# Fitting a nanobody around a loop phenylalanine

The most distinctive residue of this site is a phenylalanine in a loop of the target, touched by all three CDRs of the starting nanobody. The target is the UPF0301 protein DCR61_06490 from Verrucomicrobiota, or possibly one domain of it.

Target sequence: MGGSFKSLKGQFLLDGGKLNGSFFHRAVVFVCQHDPEGAFGLMINRPTGHTIQELSSEVIPEQYEEMSVQIGGPVQPGALSFLITDSFIDEEQIIPDVSLGHSFEQLIELSKSFSPHRGIRLYSGYSGWSSGQLEDEIGNGSWMIQPASRKLLFDLDANNLWRYIMHQQGWEERMLADSPDDLSSN

Starting nanobody: QVQLQESGGGLVQAGGSLRLSCTTSGLISSIQVMSWFRQAPGEEREFVGAIYVTYGTTDYADSVKGRFTISRDNAKNTFYLQMNSLKTEDTAVYYCAATVIDPRSASNQLIYWGQGTQVTVSS

Computed backbone of the complex, before any changes:
């Protein structure tokens, strides 16, 4: 038997400066699914600037109506995804204590139970890769890879996340060498 | 197919301001991000800023943040780069770019480029 498929599920992908597309400039993408058929991810550090109430024609439970929404990616901008902790409802777990949900129906069902430690993050749209494509992007050096954690997903400000991870991992020097605007002496 | 035309470049004195325009045509409803890039002589093309068309969210390179602003006029299908407090280091050919995202892959972006417009900042 050849080697088994190496999934990047539960990893962050960080723009390392080689992505020429402006959508993912300095992005942090959380890989939620990755198998031989492709990958599904959520960009977690790009606010839409809107609340879920502002973006939805659905009736939003009062406890969620003012929650901010992130841009999850360019695919299906109207599709809701969410990440949640402390869930006992049938959810897709990605890493310990972090699960993926896909619909307002799931979100409404979760609103019927209280958990004081539950974290929730909302995403409009998602990032997708076809079979083999994420592997090719990794092989081309498009992404820097780090294991995700609940702390990085829920406890840090989205606007600072990319720089925080780069600093924590010591990758800033590599990025400064590749980014003239960060090395400018003017 | 998306077509882009920049305009508004020229010679400007340091500390001055200039507004570049990027007029879009063709299948413009498919555009998800509008971006500005620049290329100085002998340098690689560098990112300046972008607007996520659906949400109006903007992002800028650190070297221009606070000085440059991207905006849109939907009636004219035109995006603008307002450049204030210009420095000699801002001298470059400025390109607008329209990104149409392949929903199957983050890196399979179809990027349409304008022809570029020269900005020269004199001391």
């Amino acid at each position: 038997m050849g080697g088994s498929f190496k999934s990047l599920k539960g990893q962050f992908l960080l723009d390392g400066g080689k992505l020429n597309g402006s959508f993912f400039h300095r992005a942090v993408v959380f890989v939620c699914q990755h198998d031989p058929e492709g990958a599904f991810g959520l960009m977690i550090n790009r606010p839409t600037g809107h609340t879920i109430q502002e973006l939805s024609s659905e009736v939003i439970p009062e406890q969620y109506e003012e929650m901010s929404v992130q841009i999850g990616g360019p695919v299906q901008p109207g599709a809701l995804s969410f990440l949640i902790t402390d869930s006992f409802i049938d959810e897709e777990q990605i890493i310990p204590d972090v699960s993926l949900g896909h619909s307002f129906e799931q979100l409404i069902e979760l609103s019927k139970s209280f958990s004081p430690h539950r974290g929730i993050r909302l995403y409009s749209g998602y990032s997708g890769w076809s079979s083999g494509q994420l592997e090719d992007e990794i092989g081309n050096g498009s992404w820097m890879i780090q294991p995700a954690s609940r702390k990085l997903l829920f406890d840090l400000d989205a606007n600072n996340l990319w720089r925080y991870i780069m600093h924590q991992q010591g990758w800033e020097e590599r990025m400064l060498a590749d980014s003239p605007d960060d090395l400018s002496s003017n | 197919q998306v077509q882009l035309q920049e305009s508004g470049g020229g010679l400007v004195q340091a500390g001055g301001s200039l507004r570049l325009s990027c007029t879009t045509s063709g299948l413009i409803s498919s555009i998800q991000v509008m971006s500005w890039f620049r290329q100085a002589p002998g340098e690689e093309r560098e990112f300046v800023g972008a607007i996520y068309v659906t949400y109006g969210t903007t992002d800028y390179a650190d070297s221009v943040k606070g000085r440059f602003t991207i905006s849109r006029d939907n009636a004219k299908n035109t995006f603008y780069l307002q450049m204030n407090s210009l420095k000699t280091e801002d001298t470059a050919v400025y390109y607008c770019a329209a990104t149409v995202i392949d929903p199957r892959s983050a890196s399979n972006q179809l990027i349409y480029w304008g022809q570029g417009t020269q900005v020269t900042v004199s001391s």

All structures and binding effects here are calculated, with no measurements behind them. Residues are numbered sequentially along each chain, not by an antibody scheme. Each mutant is built from and compared with the baseline, the best design so far.

## 1. V to T at position 33

Changing V to T at position 33, in CDR1, is predicted to weaken binding. The valine rests against the target's F23, while the mutant cannot be placed reliably. Threonine is similar in shape but swaps a methyl for a hydroxyl, probably a poor match for an aromatic face.

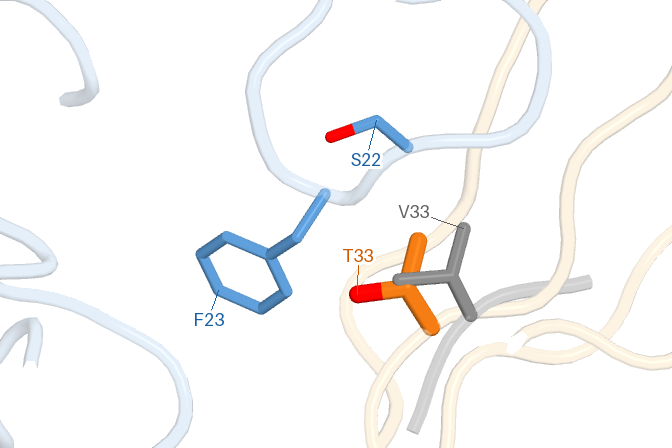
V to T at position 33, with the old side chain in gray, the new one in orange, and target S22 and F23 in blue. The close-ups each come from a single predicted structure, whose polar contacts are dashed; the description keeps to bonds found in a majority of the models.

## 2. Y to H at position 55

With Y to H at position 55, in CDR2, predicted affinity is far lower. The tyrosine lies against target T48, I71 and S124, hydrogen bonds to S124, and uses its backbone to bond to target H50. The mutant has no dependable bound model, but the smaller, more polar ring likely leaves this patch underfilled.

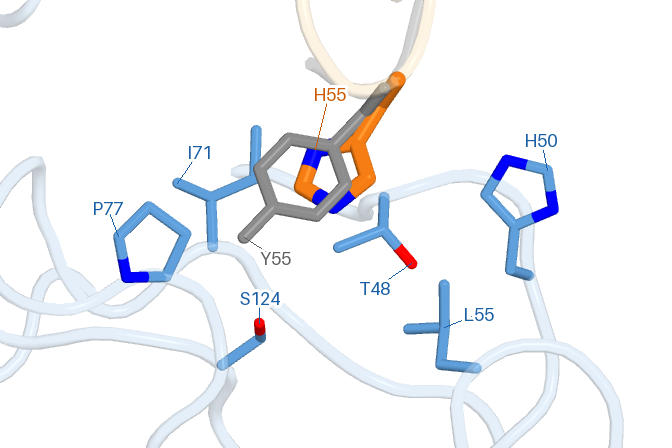
Y to H at position 55, overlaid on the earlier design's pose, with target T48, H50, I71 and S124.

## 3. T to N at position 57

T to N at position 57, also in CDR2, is predicted to be very harmful. The threonine hydrogen bonds to the target backbone at P47 and T48. Such bonds demand precise geometry, which asparagine's longer reach may spoil, though the mutant's placement is too uncertain to tell.

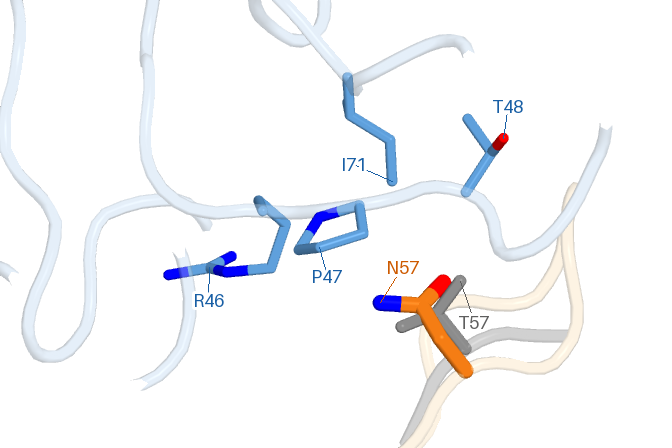
T to N at position 57, beside target R46, P47, T48 and I71.

## 4. T to I at position 57

T to I at position 57 gives a poorer predicted binder. Again no trustworthy pose emerges. Isoleucine keeps threonine's branching but has no hydroxyl to offer the backbone of target P47 and T48. Together with the asparagine result, this suggests that both compact shape and hydrogen bonding matter here.

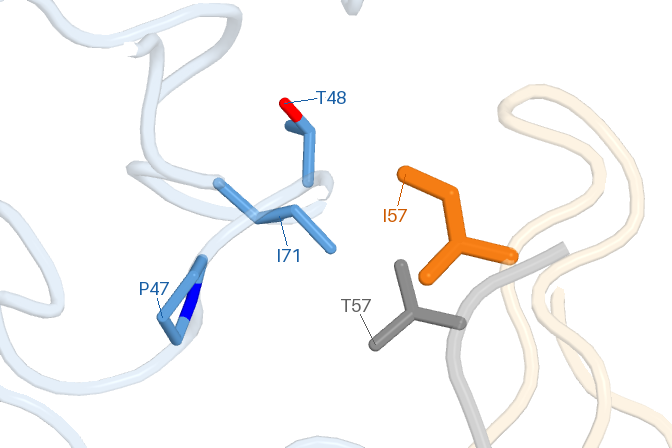
T to I at position 57, beside target P47, T48 and I71.

## 5. Q to E at position 109

Q to E at position 109, in CDR3, is predicted to strengthen binding. The glutamine only leans on target G21, whereas glutamate sits against S22 and F23 and hydrogen bonds to S22 and the F23 backbone. A carboxylate is a strong acceptor for hydroxyl and backbone NH groups, which plausibly explains the gain.

Elsewhere, binder T99 meets target S22, and binder D62 is no longer close to the like-charged target D182. This mutant becomes the baseline.

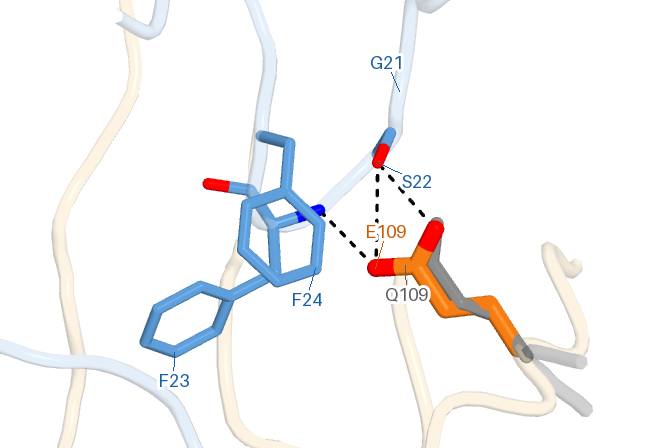
Q to E at position 109, with target G21, S22, F23 and F24.

## 6. Y to W at position 55 and R to S at position 104

Predicted affinity is higher with Y to W at position 55 and R to S at position 104 together. Tryptophan keeps contact with target T48, I71, S124 and H50 and also reaches F23 and P77, though a bond to the S124 backbone and contact with target L55 drop out in this model. In CDR3, R104 has no consistent partner, and serine only grazes target V75 and G128.

Binder T57 gains contact with target I71, while binder Q32 and T99 lose theirs with target F23 and S22, respectively. The broader ring is the likelier source of the gain, but neither change is tested alone. Both are carried forward.

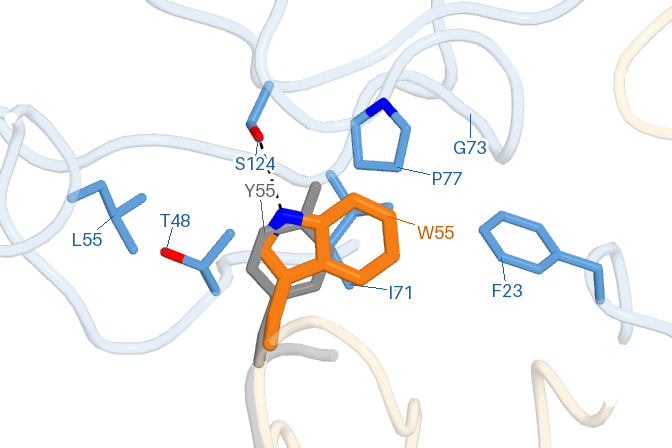
Y to W at position 55, among target residues including F23, T48, I71, P77 and S124.

## 7. S to K at position 105

S to K at position 105, in CDR3, is predicted to be harmless but brings no gain. Serine's hydrogen bond to target Q133 gives way to glancing contact with S130 and Q133. That bond may be worth little because water can replace it. The baseline keeps serine.

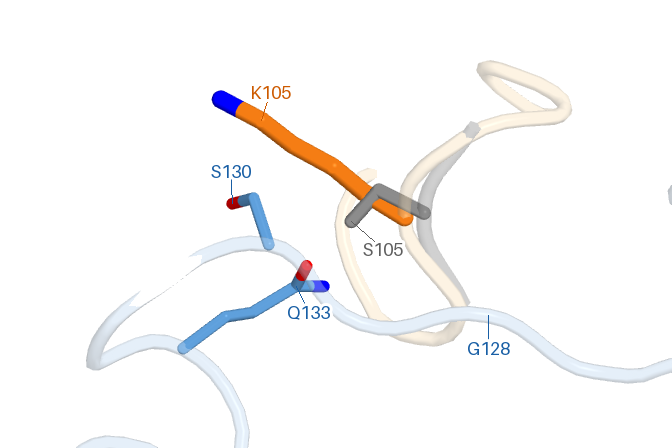
S to K at position 105, near target G128, S130 and Q133.

## 8. V to L at position 33

V to L at position 33 makes a better predicted binder. Both side chains press on target F23, and binder Q32 now regains its own contact with that residue. Leucine's extra reach probably improves the fit, and the contrast with threonine points to a preference for nonpolar surface. L33 joins the baseline.

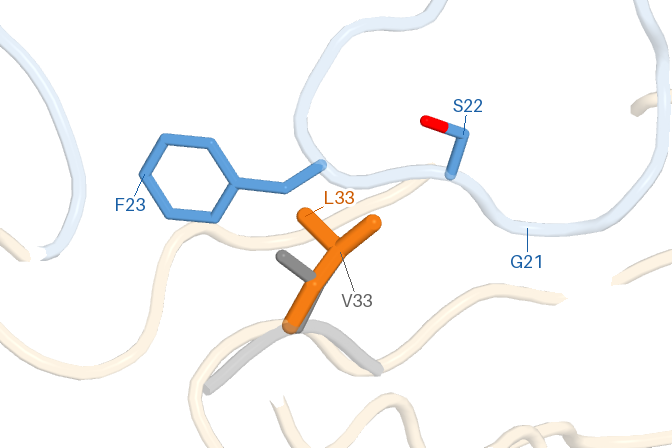
V to L at position 33, with target G21, S22 and F23.

## 9. Y to R at position 52

Y to R at position 52, in CDR2, is predicted to be harmful. The tyrosine fits against target F23, R46 and I71 and hydrogen bonds to R46 and the F23 backbone. Arginine keeps only the F23 interactions and puts a positive charge beside R46, so repulsion and lost packing are both plausible causes. Nearby contacts shift too, with binder T57 losing its bond to the backbone of target T48.

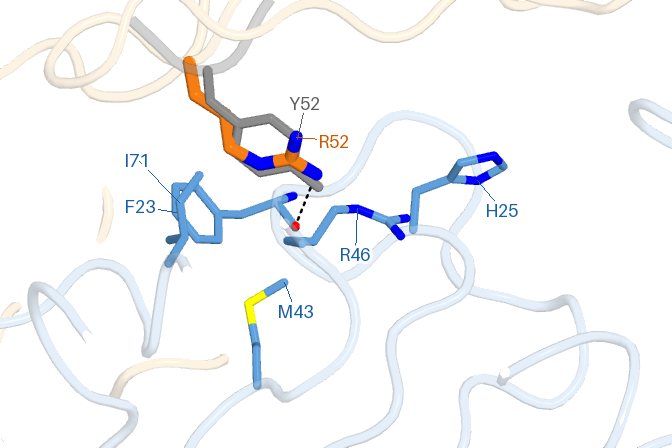
Y to R at position 52, with target F23, H25, M43, R46 and I71.

## 10. W to Q at position 55 and E to D at position 109

Combining W to Q at position 55 with E to D at position 109 is predicted to weaken binding greatly. No reliable complex is available to inspect. Glutamine lacks the broad ring that covers target F23, T48, I71 and P77, and aspartate may be too short to bond to S22 and the F23 backbone. Their shares of the loss cannot be separated.

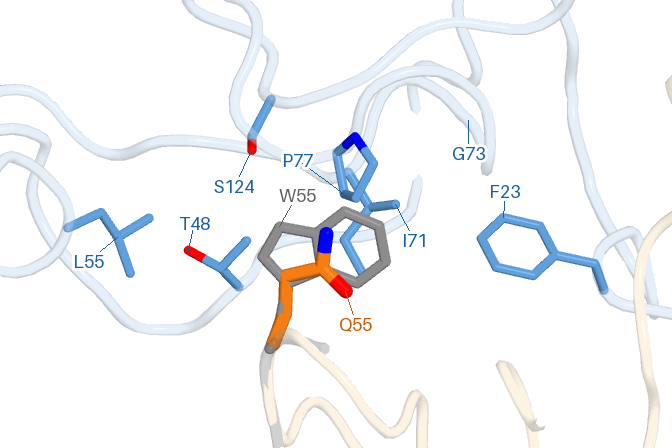
W to Q at position 55, among target residues including F23, T48, I71 and P77.

## 11. S to N at position 107

S to N at position 107, in CDR3, leaves predicted affinity about the same. Serine touches and hydrogen bonds to target E137, while asparagine instead meets target F24 and W129 and bonds to the G128 backbone. Binder A106 also picks up G128. It looks like an even trade, and the baseline stands.

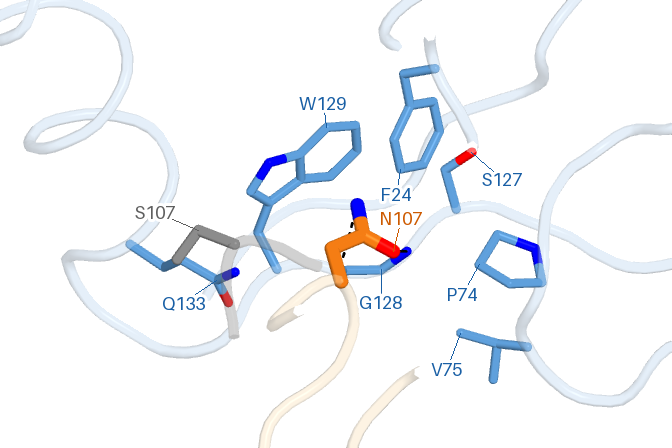
S to N at position 107, with the old binder overlaid on the new pose, near target F24, G128 and W129.

## 12. Y to R at position 52 and I to V at position 101

Y to R at position 52 plus I to V at position 101 yields a far poorer predicted binder. Arginine again sits close to target R46, and in CDR3 valine retains isoleucine's contact with target P74. Binder W55 and T57 lose hydrogen bonds to target H50 and T48, although binder L33 and F47 gain contacts.

The drop exceeds that for R52 alone, suggesting that the shorter side chain at 101 adds a cost, at least alongside arginine. Its own contacts do not show why.

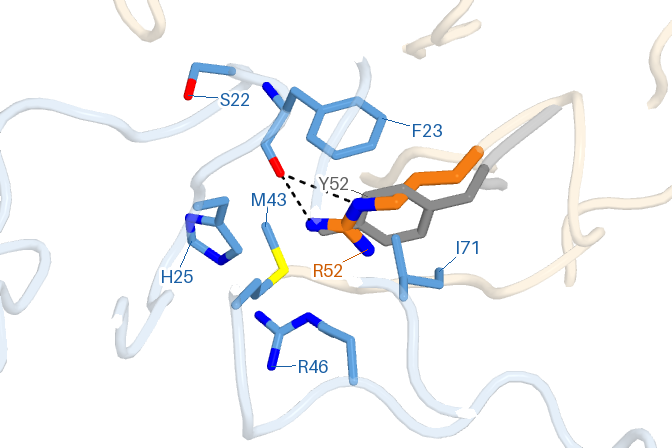
Y to R at position 52, with target residues including S22, F23, R46 and I71.

## 13. S to G at position 104 and A to T at position 106

S to G at position 104 and A to T at position 106 are together predicted to be harmless. Glycine gives up serine's faint contacts with target G128, S130 and Q133. Alanine rests on target F24, whereas threonine just brushes Q133. This stretch of CDR3 seems to contribute little, and with no gain, neither change is kept.

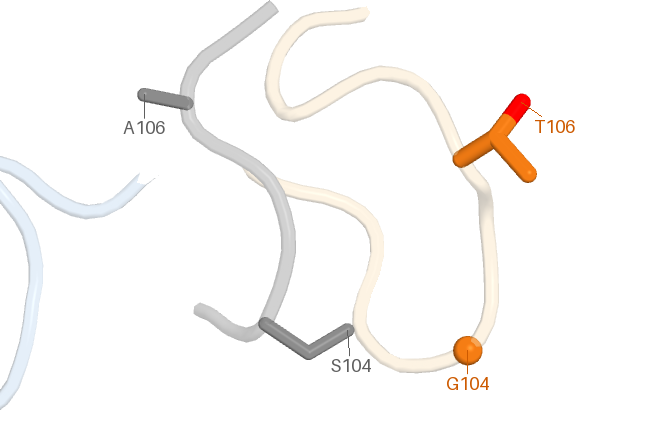
S to G at position 104 and A to T at position 106, with the old binder overlaid on the new pose and no target residue near enough to draw.

## 14. S to R at position 104 and A to G at position 106

Predicted affinity hardly moves with S to R at position 104 and A to G at position 106. The restored arginine skims target V75, and glycine replaces packing against target F24 with light touches on F24, P74, V75 and G128. The baseline is unchanged. This tolerance is consistent with W55 driving the gain in mutant 6, without proving it.

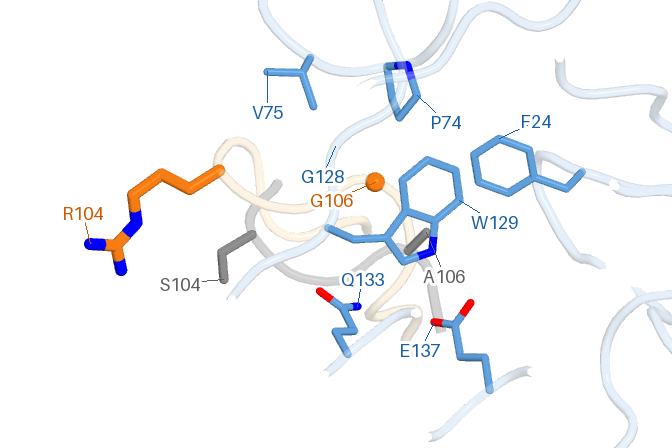
S to R at position 104 and A to G at position 106, near target F24, P74, V75 and G128.

## 15. S to D at position 107

S to D at position 107 is predicted to be roughly neutral. Aspartate loses serine's bond to target E137, brings a like charge near it, and settles against target Q133. The contacts do not explain why this costs so little, though solvent may screen the charges. Serine stays.

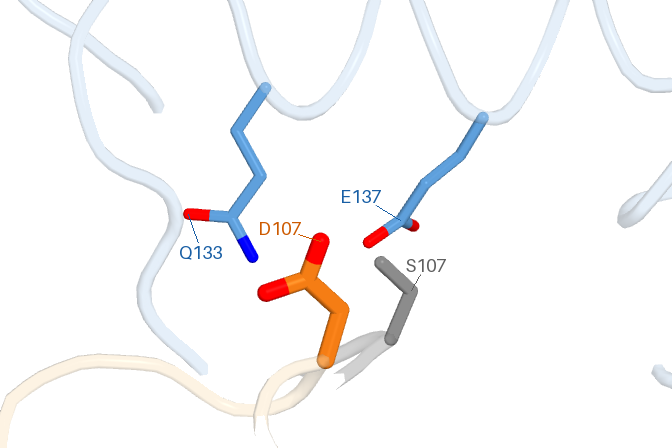
S to D at position 107, with target Q133 and E137.

## 16. Y to K at position 52

With Y to K at position 52, predicted affinity is much lower. The mutant's binding mode is unresolved. Like arginine, lysine would bring positive charge toward target R46, and it also lacks a flat group to stand in for the ring against target F23, which may explain the larger loss.

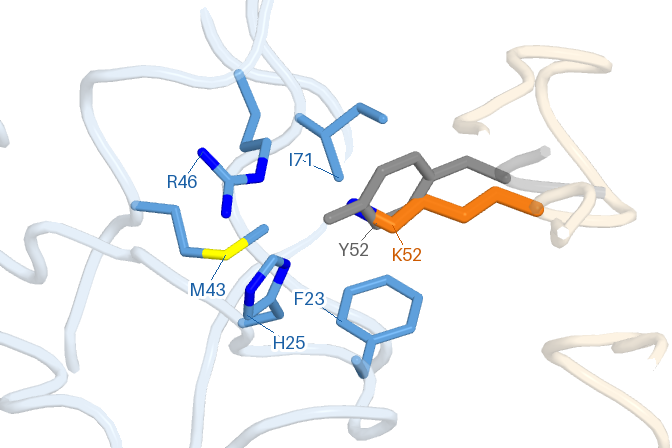
Y to K at position 52, with target F23, H25, M43, R46 and I71.

## 17. Q to L at position 32 and I to T at position 111

Q to L at position 32, in CDR1, with I to T at position 111, in CDR3, is predicted to weaken binding. Leucine touches target F23 as glutamine does, while threonine trades packing against target G21 for a hydrogen bond to its backbone. That bond may not repay the lost nonpolar contact, but either change could be responsible, and neither is kept.

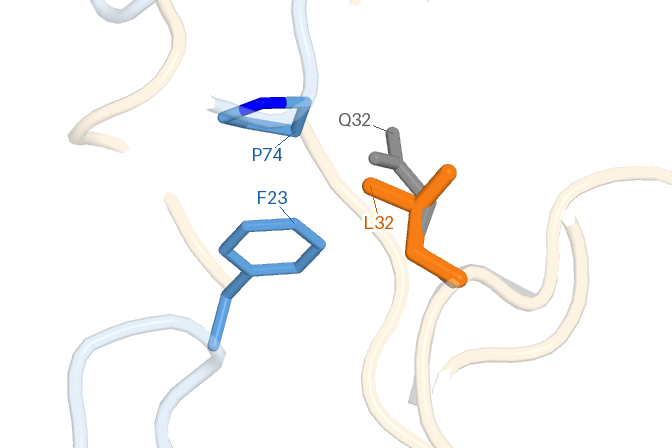
Q to L at position 32, with target F23 and P74.

## The best design and what the target wants

The best design is mutant 8, which carries L33, W55, S104 and E109. It is a far better predicted binder than the start, with an interface modelled at moderate confidence.

Final nanobody: QVQLQESGGGLVQAGGSLRLSCTTSGLISSIQLMSWFRQAPGEEREFVGAIYVTWGTTDYADSVKGRFTISRDNAKNTFYLQMNSLKTEDTAVYYCAATVIDPSSASNELIYWGQGTQVTVSS

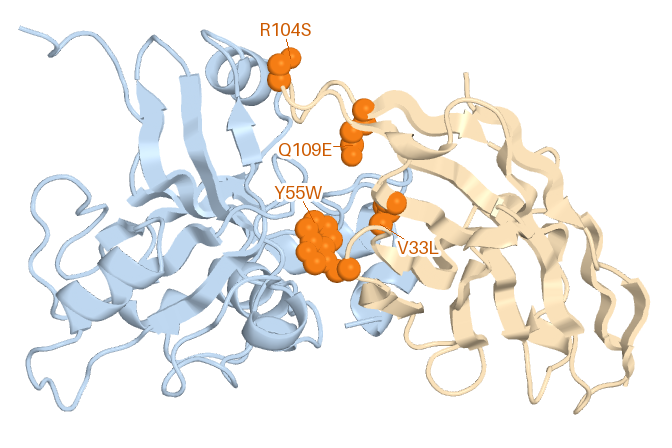
The whole final complex, with the target in pale blue, the binder in pale orange, and side chains that differ from the start as orange spheres.

The predictions favor a binder that surrounds target F23 and satisfies the polar groups nearby. That means a nonpolar leucine at 33, tyrosine at 52 against target F23 and R46, and a large aromatic at 55, with tryptophan in the best design. They also favor threonine at 57 for bonding to the target backbone, and glutamate at 109 for target S22 and the F23 backbone. Isoleucines at 101 and 111 look worth keeping, though that evidence comes from paired changes.

Binder positions 104 to 107 tolerate the changes tried, with no clear gain of their own. The models argue against positive charge at 52, smaller polar residues at 55, a hydroxyl at 33, and replacing the threonine at 57.